# Shaping a minibinder for an Ignavibacteria oxidase family protein

A phenylalanine, with its broad nonpolar ring, lies on a strand of the target, a pyridoxamine 5'-phosphate oxidase family protein from an Ignavibacteria bacterium. The structures here and every rise or fall in binding are computed predictions, with no measurement to confirm them.

Target sequence: MKSRITQIRDMSVIEQELTHGKAGVLSFISPDEELVQAVVPYLYLDKNIYLFFEESDENFLSMNFDNNVSFAVFKAENGKEASSLAKGYKLLQILCRGIIRRVEEVRSAEEVYTQYINKYYSGSEGEESFIGIRGVFIDTEEIQASSVSA

Starting binder, an 84-residue helical miniprotein: MSDDERDEEERLRELEALADELLDIQDDDSLSPLERLVAAGRVQLKMVRVPFGISPEQAERAYDRAEKQLEPFERLFERRRRRR

This is the structural model for those sequences.
């Protein structure tokens, strides 16, 4: 059985999948010129990918701000579901490139952080503290998406 | 068939196998949400290697470091869970 790659060009589909994705792989070159790859939770909002770290986090401290990073989201789909897509397994791949930047404005970071927490902890009994948390975002330059099917 | 075409087919087969693993993890009701996220993250680290052509040895070093990266995410989930 031969796998096929189909490019997905519909941005509304891509953005829907980014919005609902639970984690992605952040890849960057540290100031020490080491490849760092990290699985991170994220929030896709307003064309940007937001990440939050404790201020002592080694990945955050290793970031080379204002430089290129890559971000990948993968989703396995059951190609046997009732739809025109039922032709075997599908893997959705979304590959993003962009510039990693700090979220400069504290109020903006707090507002986005609340949405980020609610994505993962809906129905929370209380608000999470932003103290000791740092926000960053990927200023997205390019998004490529494809599906892999049999 | 060129060597490049053969290499691409092998990468796609590997990617398809990883997709099967990811689907199994996504559908595994015996995993807590946190366990599922960690397990899926490990598969996704392998998937990223495939399109970039990184050798298994290079990926394994990055993979080992990346597992520690999941601890902050686990702490976020643990902080919000009610004690049972």
């Amino acid at each position: 059985m031969k796998s096929r790659i189909t490019q997905i060009r519909d941005m509304s589909v891509i953005e829907q999948e980014l919005t609902h994705g639970k984690a992605g792989v952040l890849s960057f070159i540290s100031p020490d010129e080491e490849l760092v790859q990290a699985v991170v939770p994220y929030l896709y909002l307003d064309k940007n990918i937001y990440l939050f770290f404790e201020e002592s986090d080694e990945n955050f401290l290793s970031m080379n701000f204002d430089n290129n990073v890559s971000f990948a989201v993968f989703k396995a789909e059951n190609g046997k579901e009732a739809s025109s897509l039922a032709k075997g397994y599908k893997l959705l791949q979304i590959l993003c490139r962009g510039i990693i930047r700090r979220v400069e404005e504290v109020r903006s970071a707090e507002e986005v952080y609340t949405q980020y927490i609610n994505k993962y902890y809906s129905g929370s009994e209380g608000e999470e503290s932003f103290i000791g948390i740092r926000g960053v975002f990927i200023d997205t330059e390019e998004i490529q998406a494809s599906s892999v099917s049999a | 068939m060129s060597d490049d075409e053969r290499d691409e087919e092998e990468r796609l087969r590997e990617l398809e196998a990883l997709a099967d693993e990811l689907l199994d993890i996504q559908d595994d009701d015996s995993l807590s949400p946190l366990e599922r996220l960690v397990a899926a993250g490990r598969v996704q680290l392998k998937m990223v290697r495939v399109p970039f052509g990184i050798s298994p040895e290079q990926a394994e070093r990055a993979y080992d470091r990346a597992e520690k990266q999941l601890e902050p995410f686990e702490r976020l989930f643990e902080r919000r869970r009610r004690r049972r």

Each candidate makes changes to the template, meaning the best binder so far, and is compared with it.

## The binder's three helices

Candidate 1. What happens with leucine in place of Gly41 in the second helix and histidine in place of Pro72 in the third? The model cannot place the starting binder reliably, so their partners are unknown.

Result: Predicted affinity decreases. The candidate's position is equally uncertain, so contacts offer no explanation.

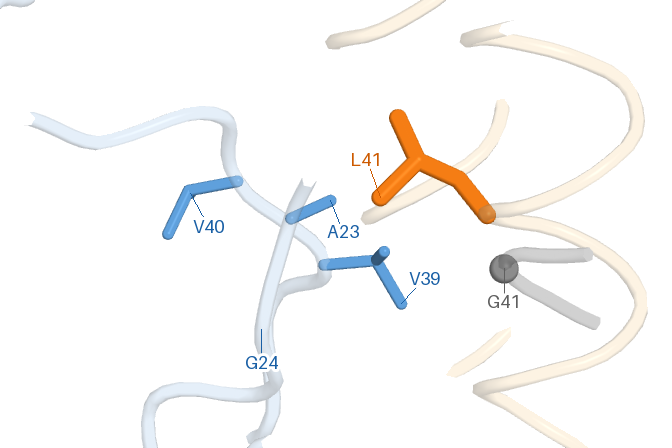
Leucine in place of Gly41 near target Ala23 and Val39, with the old side chain gray, the new one orange and target residues blue. Dashes in these pictures mark polar contacts in a single prediction; the text goes by what most predictions agree on, which may be fewer bonds.

Candidate 2. What about methionine in place of Gln44, in the second helix of that same unplaced binder?

Result: Predicted affinity increases, and this becomes the template. Met44 rests against target Ala23 and Phe74, nonpolar surfaces that probably suit its flexible, oily chain better than a polar amide.

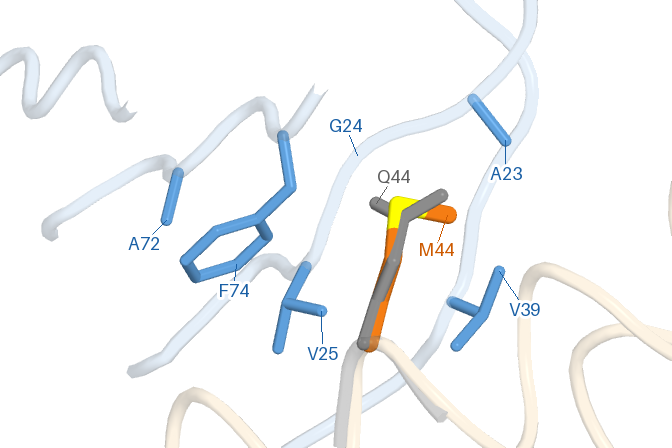
Methionine in place of Gln44, with target Ala23, Val25 and Phe74.

Candidate 3. Leu23, in the first helix, lies against target Ala76, Glu77 and Asn78. How does tyrosine fare in its place?

Result: Predicted affinity holds steady, and the template stays. The ring meets the same partners, so extra bulk apparently adds little.

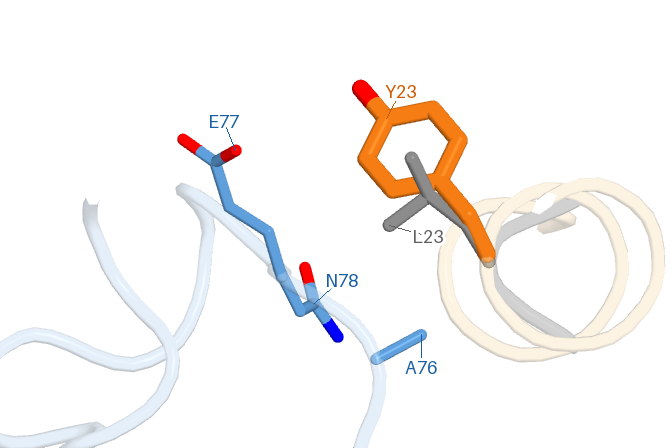
Tyrosine in place of Leu23, with target Ala76, Glu77 and Asn78.

Candidate 4. What follows from asparagine in place of Leu12, alanine in place of Leu22 and tyrosine in place of Phe73? In the first helix, Leu12 meets target Ile5 and Leu22 covers target Phe74, Lys75 and Ala76. In the third, Phe73 meets target Tyr116 and Ile117.

Result: The candidate is much less likely to bind, by the model, and has no reliable placement. Losing both leucines' nonpolar surface could be responsible, but no change is isolated.

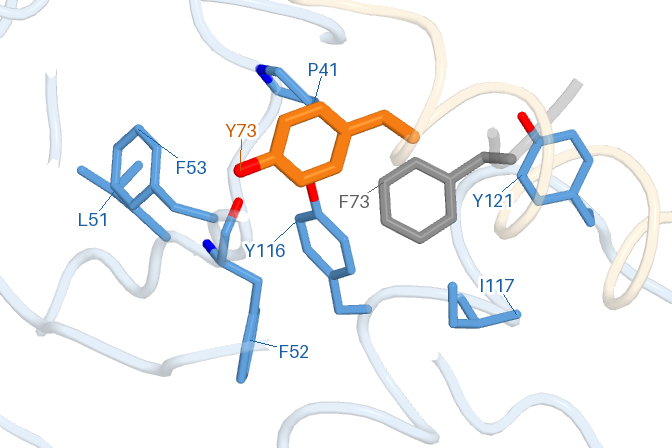
Tyrosine in place of Phe73, overlaid on the earlier pose near target Pro41, Tyr116 and Ile117.

Candidate 5. Glu16, in the first helix, grazes target Lys90 and Val148. What does leucine do in its place?

Result: Predicted affinity is essentially unchanged. Leucine makes fuller contact with both, yet that is not enough to replace the template.

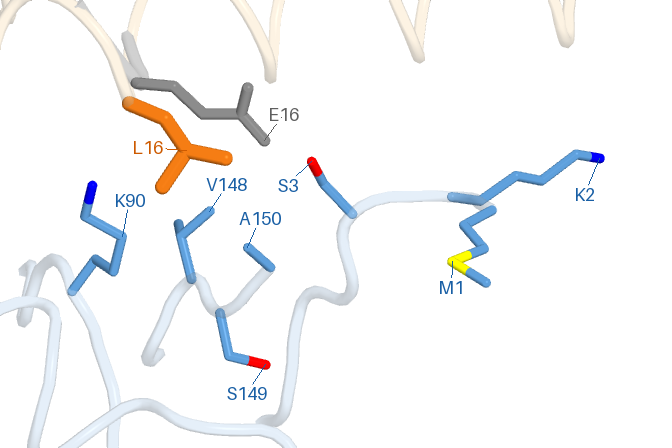
Leucine in place of Glu16, with target Ser3, Lys90 and Val148.

## The third helix and its surroundings

Candidate 6. What about leucine in place of Glu74 and tyrosine in place of Phe77? Glu74 has no regular partner, while Phe77 leans on target Tyr121.

Result: The candidate is expected to bind about as well as the template, which stays. Leu74 finds no partner either, and Tyr77 keeps the aromatic contact.

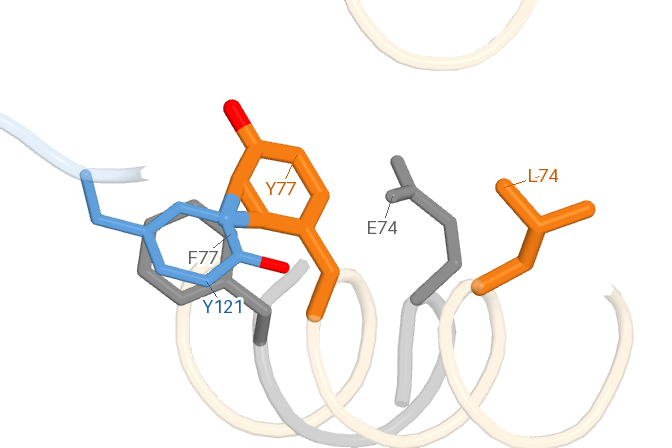
Tyrosine in place of Phe77 and leucine in place of Glu74, with the old binder overlaid on the new pose near target Tyr121.

Candidate 7. Arg81 makes no lasting contact with the target. Does tyrosine in its place matter?

Result: Predicted affinity stays level, and the change is dropped. The ring only brushes target Tyr121, probably too lightly to help.

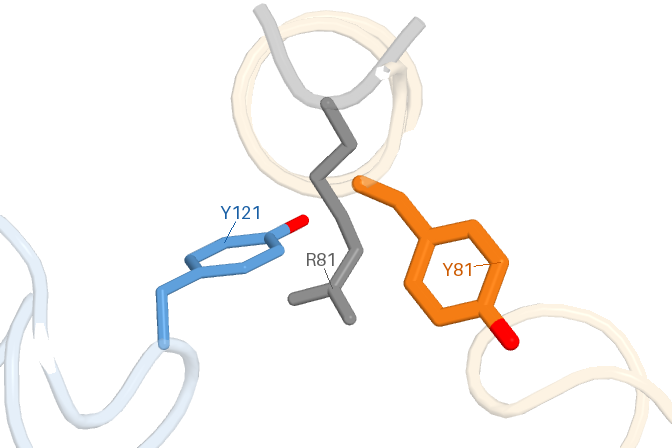
Tyrosine in place of Arg81, with the old binder overlaid on the new pose near target Tyr121.

Candidate 8. Arg65 lightly contacts target Val36, Glu58 and Asn59. What happens with glutamine in its place?

Result: By the model, binding is about as likely as before, and the template stays. Glutamine loses these contacts, suggesting they contribute little in this pose.

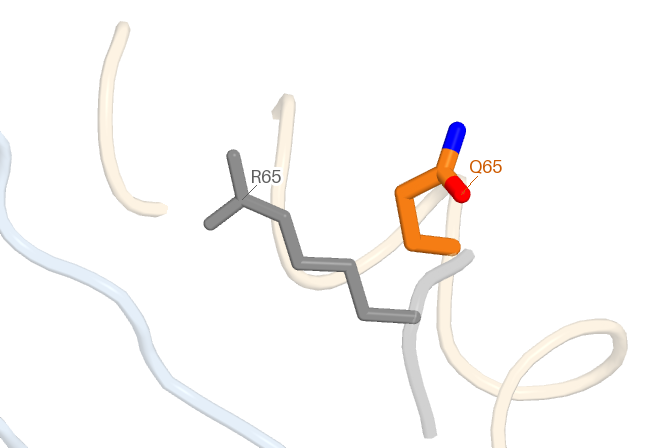
Glutamine in place of Arg65, with the old binder overlaid on the new pose.

Candidate 9. What comes of isoleucine in place of Gln26, tryptophan in place of Ala66 and lysine in place of Arg80? Gln26, in the first helix, hydrogen-bonds to the backbone of target Ala76. Ala66 skims target Val39, and Arg80 skims target Glu128.

Result: Predicted affinity decreases sharply, and the binder's position becomes uncertain. Isoleucine's side chain cannot make that hydrogen bond, and tryptophan may crowd the interface, but the effects cannot be separated.

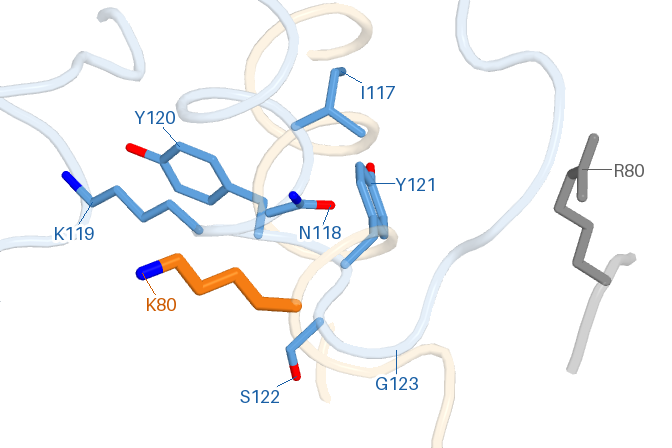
Lysine in place of Arg80, overlaid on the earlier pose near target Tyr120 and Tyr121.

Candidate 10. What about asparagine in place of Pro72, methionine in place of Leu76 and glycine in place of Arg82? Only Pro72 reaches the target, grazing its Glu54.

Result: This is expected to be a much stronger binder, and all three changes enter the template. Of the new residues, only Met76 brushes the target, at Glu54. The pose shifts, however: binder Gln58 hydrogen-bonds to the backbone of target Glu33, and binder Ala62 meets target Leu35. Removing a helix-disrupting proline might help, but candidate 1 also removes it, and no change here is tested alone.

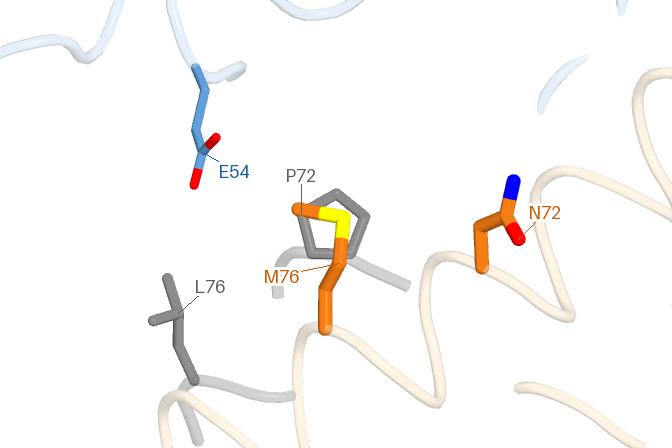
Methionine in place of Leu76 and asparagine in place of Pro72, with the old binder overlaid on the new pose near target Glu54.

Candidate 11. Ala66 now sits against target Gln37. How does glycine fare in its place?

Result: Predicted affinity decreases. Contact with Gln37 fades, and although binder Leu45 and Val48 reach that residue, binder Leu22 loses target Phe74 and Lys75. Alanine's methyl group probably supports both the fit and the helix.

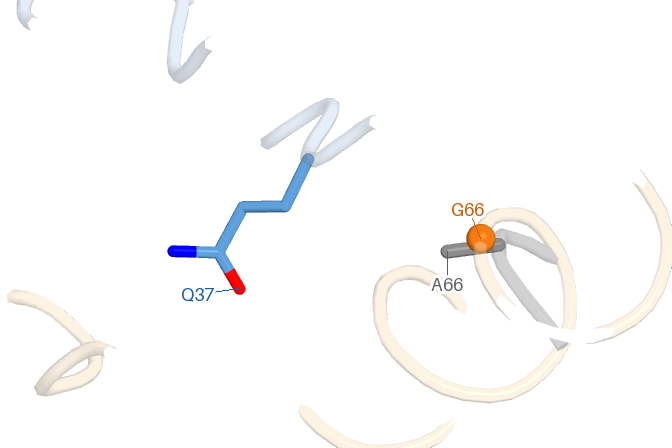
Glycine in place of Ala66, with target Gln37.

## The flanking helices and the loop

Candidate 12. What happens with leucine in place of Glu16 and glutamine in place of Arg81? In the current pose, Glu16 hydrogen-bonds to target Ser3, and Arg81 grazes target Glu125.

Result: The candidate is more likely to bind, by the model, and becomes the template. Leu16 lies against target Lys90 and Val148, and Gln81 against target Tyr121. Leucine alone made no clear difference in candidate 5, so the gain may come from glutamine, the pairing or the shifted pose.

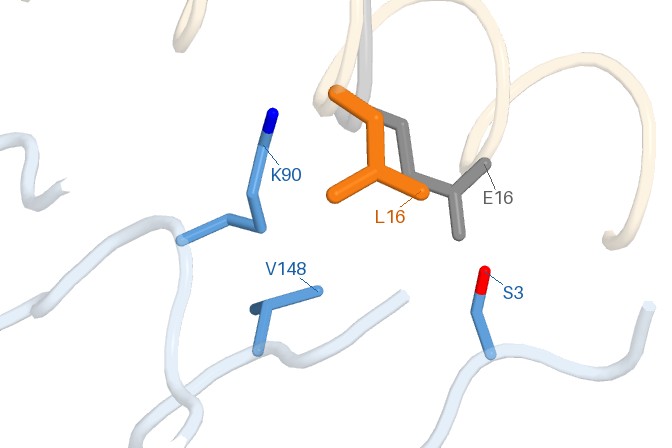
Leucine in place of Glu16, with target Ser3, Lys90 and Val148.

Candidate 13. Ile54, in the loop before the third helix, rests on target Leu35. What does glutamate do in its place?

Result: Predicted affinity decreases steeply. The glutamate finds no stable partner, binder Pro51 also leaves Leu35, and binder Phe77 loses target Pro41. A charged group seems a poor substitute against leucine's nonpolar surface.

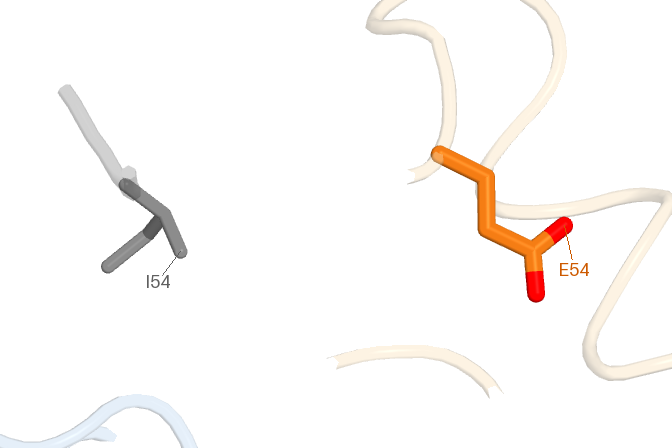
Glutamate in place of Ile54, with the old binder overlaid on the new pose.

Candidate 14. What about lysine in place of Arg61, arginine in place of Gln69 and alanine in place of Gln81? These third-helix residues respectively form a salt bridge with target Glu34, hydrogen-bond to target Asn59 and lean on target Tyr121.

Result: Predicted affinity hardly moves, and the template stays. Lys61 keeps the salt bridge, while Arg69 keeps the hydrogen bond and pairs with target Glu58. Ala81 only brushes Tyr121, and binder Gln58 loses its hydrogen bond, so gains and losses may cancel.

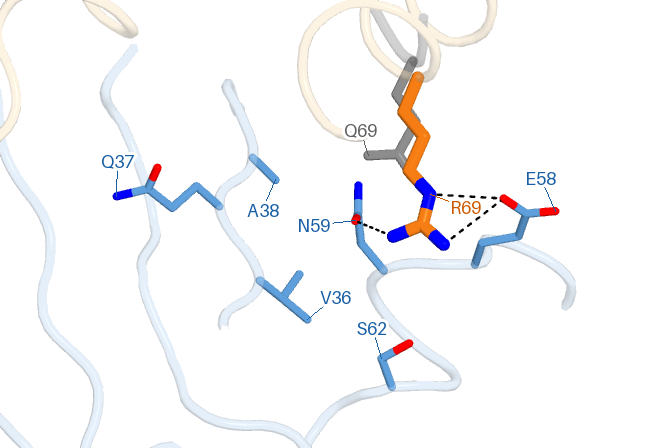
Arginine in place of Gln69, with target Gln37, Glu58 and Asn59.

Candidate 15. What follows from methionine in place of both Leu16 and Leu22, with glutamate in place of Ile54? Leu16 meets target Lys90 and Val148, Leu22 covers target Phe74 through Ala76, and Ile54 meets target Leu35.

Result: This is expected to be a weaker binder. Met16 trades Lys90 for target Ala150, and Met22 retains only Ala76. Binder Glu54 and Phe52 reach target Ile29, but binder Pro51 again leaves Leu35. Candidate 13 makes glutamate a likely contributor, though the new contacts may soften the loss.

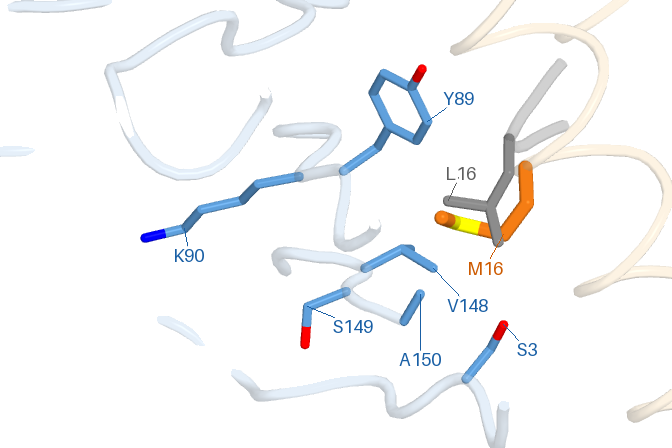
Methionine in place of Leu16, with target Lys90, Val148 and Ala150.

## The target's strands and amino terminus

Candidate 16. Leu70, in the third helix, contacts target Val39. Does isoleucine in its place matter?

Result: Predicted affinity is about the same, so leucine stays. Isoleucine keeps the contact, as might be expected from its similar size and chemistry.

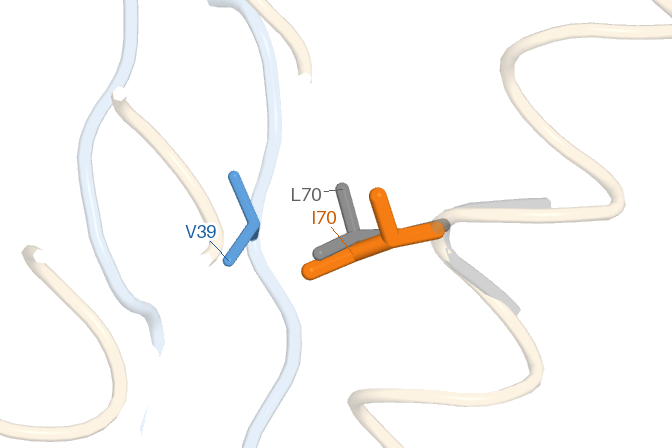
Isoleucine in place of Leu70, with target Val39.

Candidate 17. What about glutamine in place of Glu9 in the first helix and arginine in place of Lys68 in the third? Neither old residue has a consistent target partner.

Result: The model finds binding about equally likely, and the template stays. Arg68 remains unengaged. Gln9 meets target Lys2 and hydrogen-bonds to the backbone of target Ser3, perhaps too exposed a spot to matter.

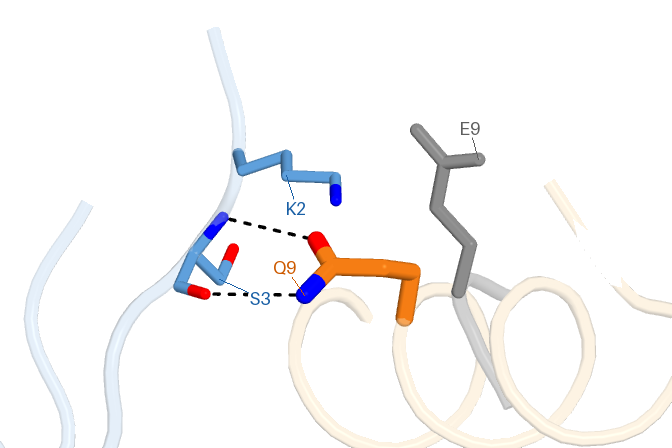
Glutamine in place of Glu9, with target Lys2 and Ser3.

Candidate 18. What happens with phenylalanine in place of Leu45, threonine in place of Arg49 and leucine in place of Arg65? Leu45, in the second helix, meets target Val25 and Val39. Arg49, in the loop, grazes target Gln37, and Arg65 hydrogen-bonds to target Asn59.

Result: Predicted affinity decreases greatly. Phe45 trades Val25 for Gln37, Thr49 still grazes Gln37, and Leu65 loses the hydrogen bond. Binder Pro51 and Ala62 leave target Leu35, and binder Gln58 releases target Glu33. The larger ring may displace the binder, but no change can be singled out.

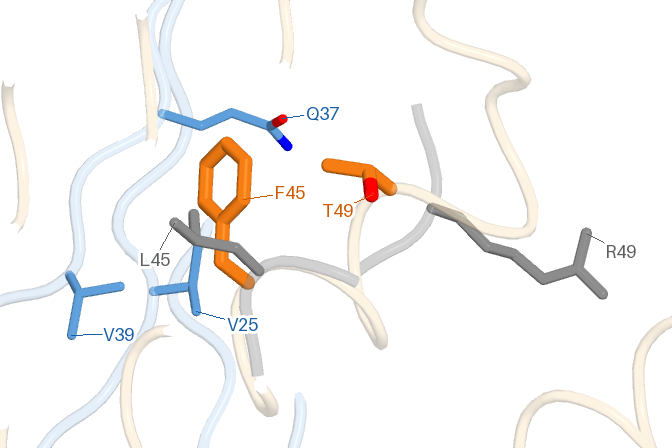
Phenylalanine in place of Leu45 and threonine in place of Arg49, with target Val25, Gln37 and Val39.

## What the target wants

The best design is candidate 12, carrying Leu16, Met44, Asn72, Met76, Gln81 and Gly82. It is expected to be a much stronger binder than the start, and its interface is modelled with confidence.

Final sequence: MSDDERDEEERLRELLALADELLDIQDDDSLSPLERLVAAGRVMLKMVRVPFGISPEQAERAYDRAEKQLENFERMFERRQGRR

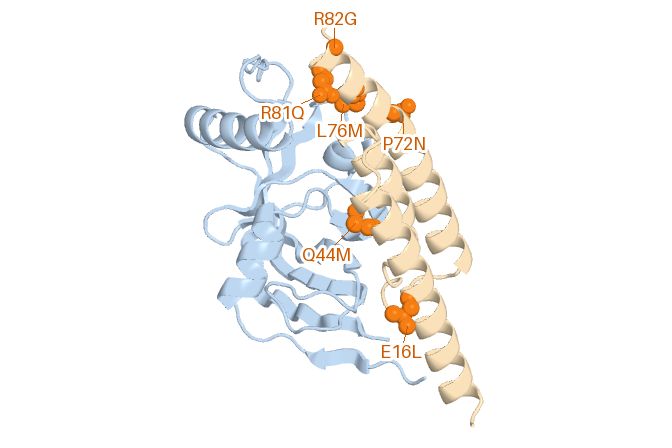
The final complex, with the target pale blue, the binder pale orange and side chains that differ from the start as orange spheres.

The predictions favor nonpolar side chains around target Phe74, supplied by binder Leu22, Met44, Met47 and Val48. They also favor a nonpolar loop, with binder Pro51 and Ile54 on target Leu35. Only positions 44 and 54 in these groups are tested singly. Binder Leu45 and either leucine or isoleucine at 70 cover target Val39, binder Phe73 and Phe77 meet target Pro41, and the first helix's leucines reach target Ile5, Leu91 and Val148.

Polar partners complete the modelled interface. Binder Asp20 pairs with target Lys90, and a positive charge at binder position 61 with target Glu34. Binder Gln26 and Gln58 hydrogen-bond to the target's backbone, and binder Arg65 and Gln69 to target Asn59.

The predictions argue against glutamate at binder position 54 and glycine at 66. Less certainly, they discourage removing the leucines at 12 and 22, losing Gln26 or placing large rings at 45 and 66. Extra contacts at the edges do not by themselves reliably raise predicted affinity.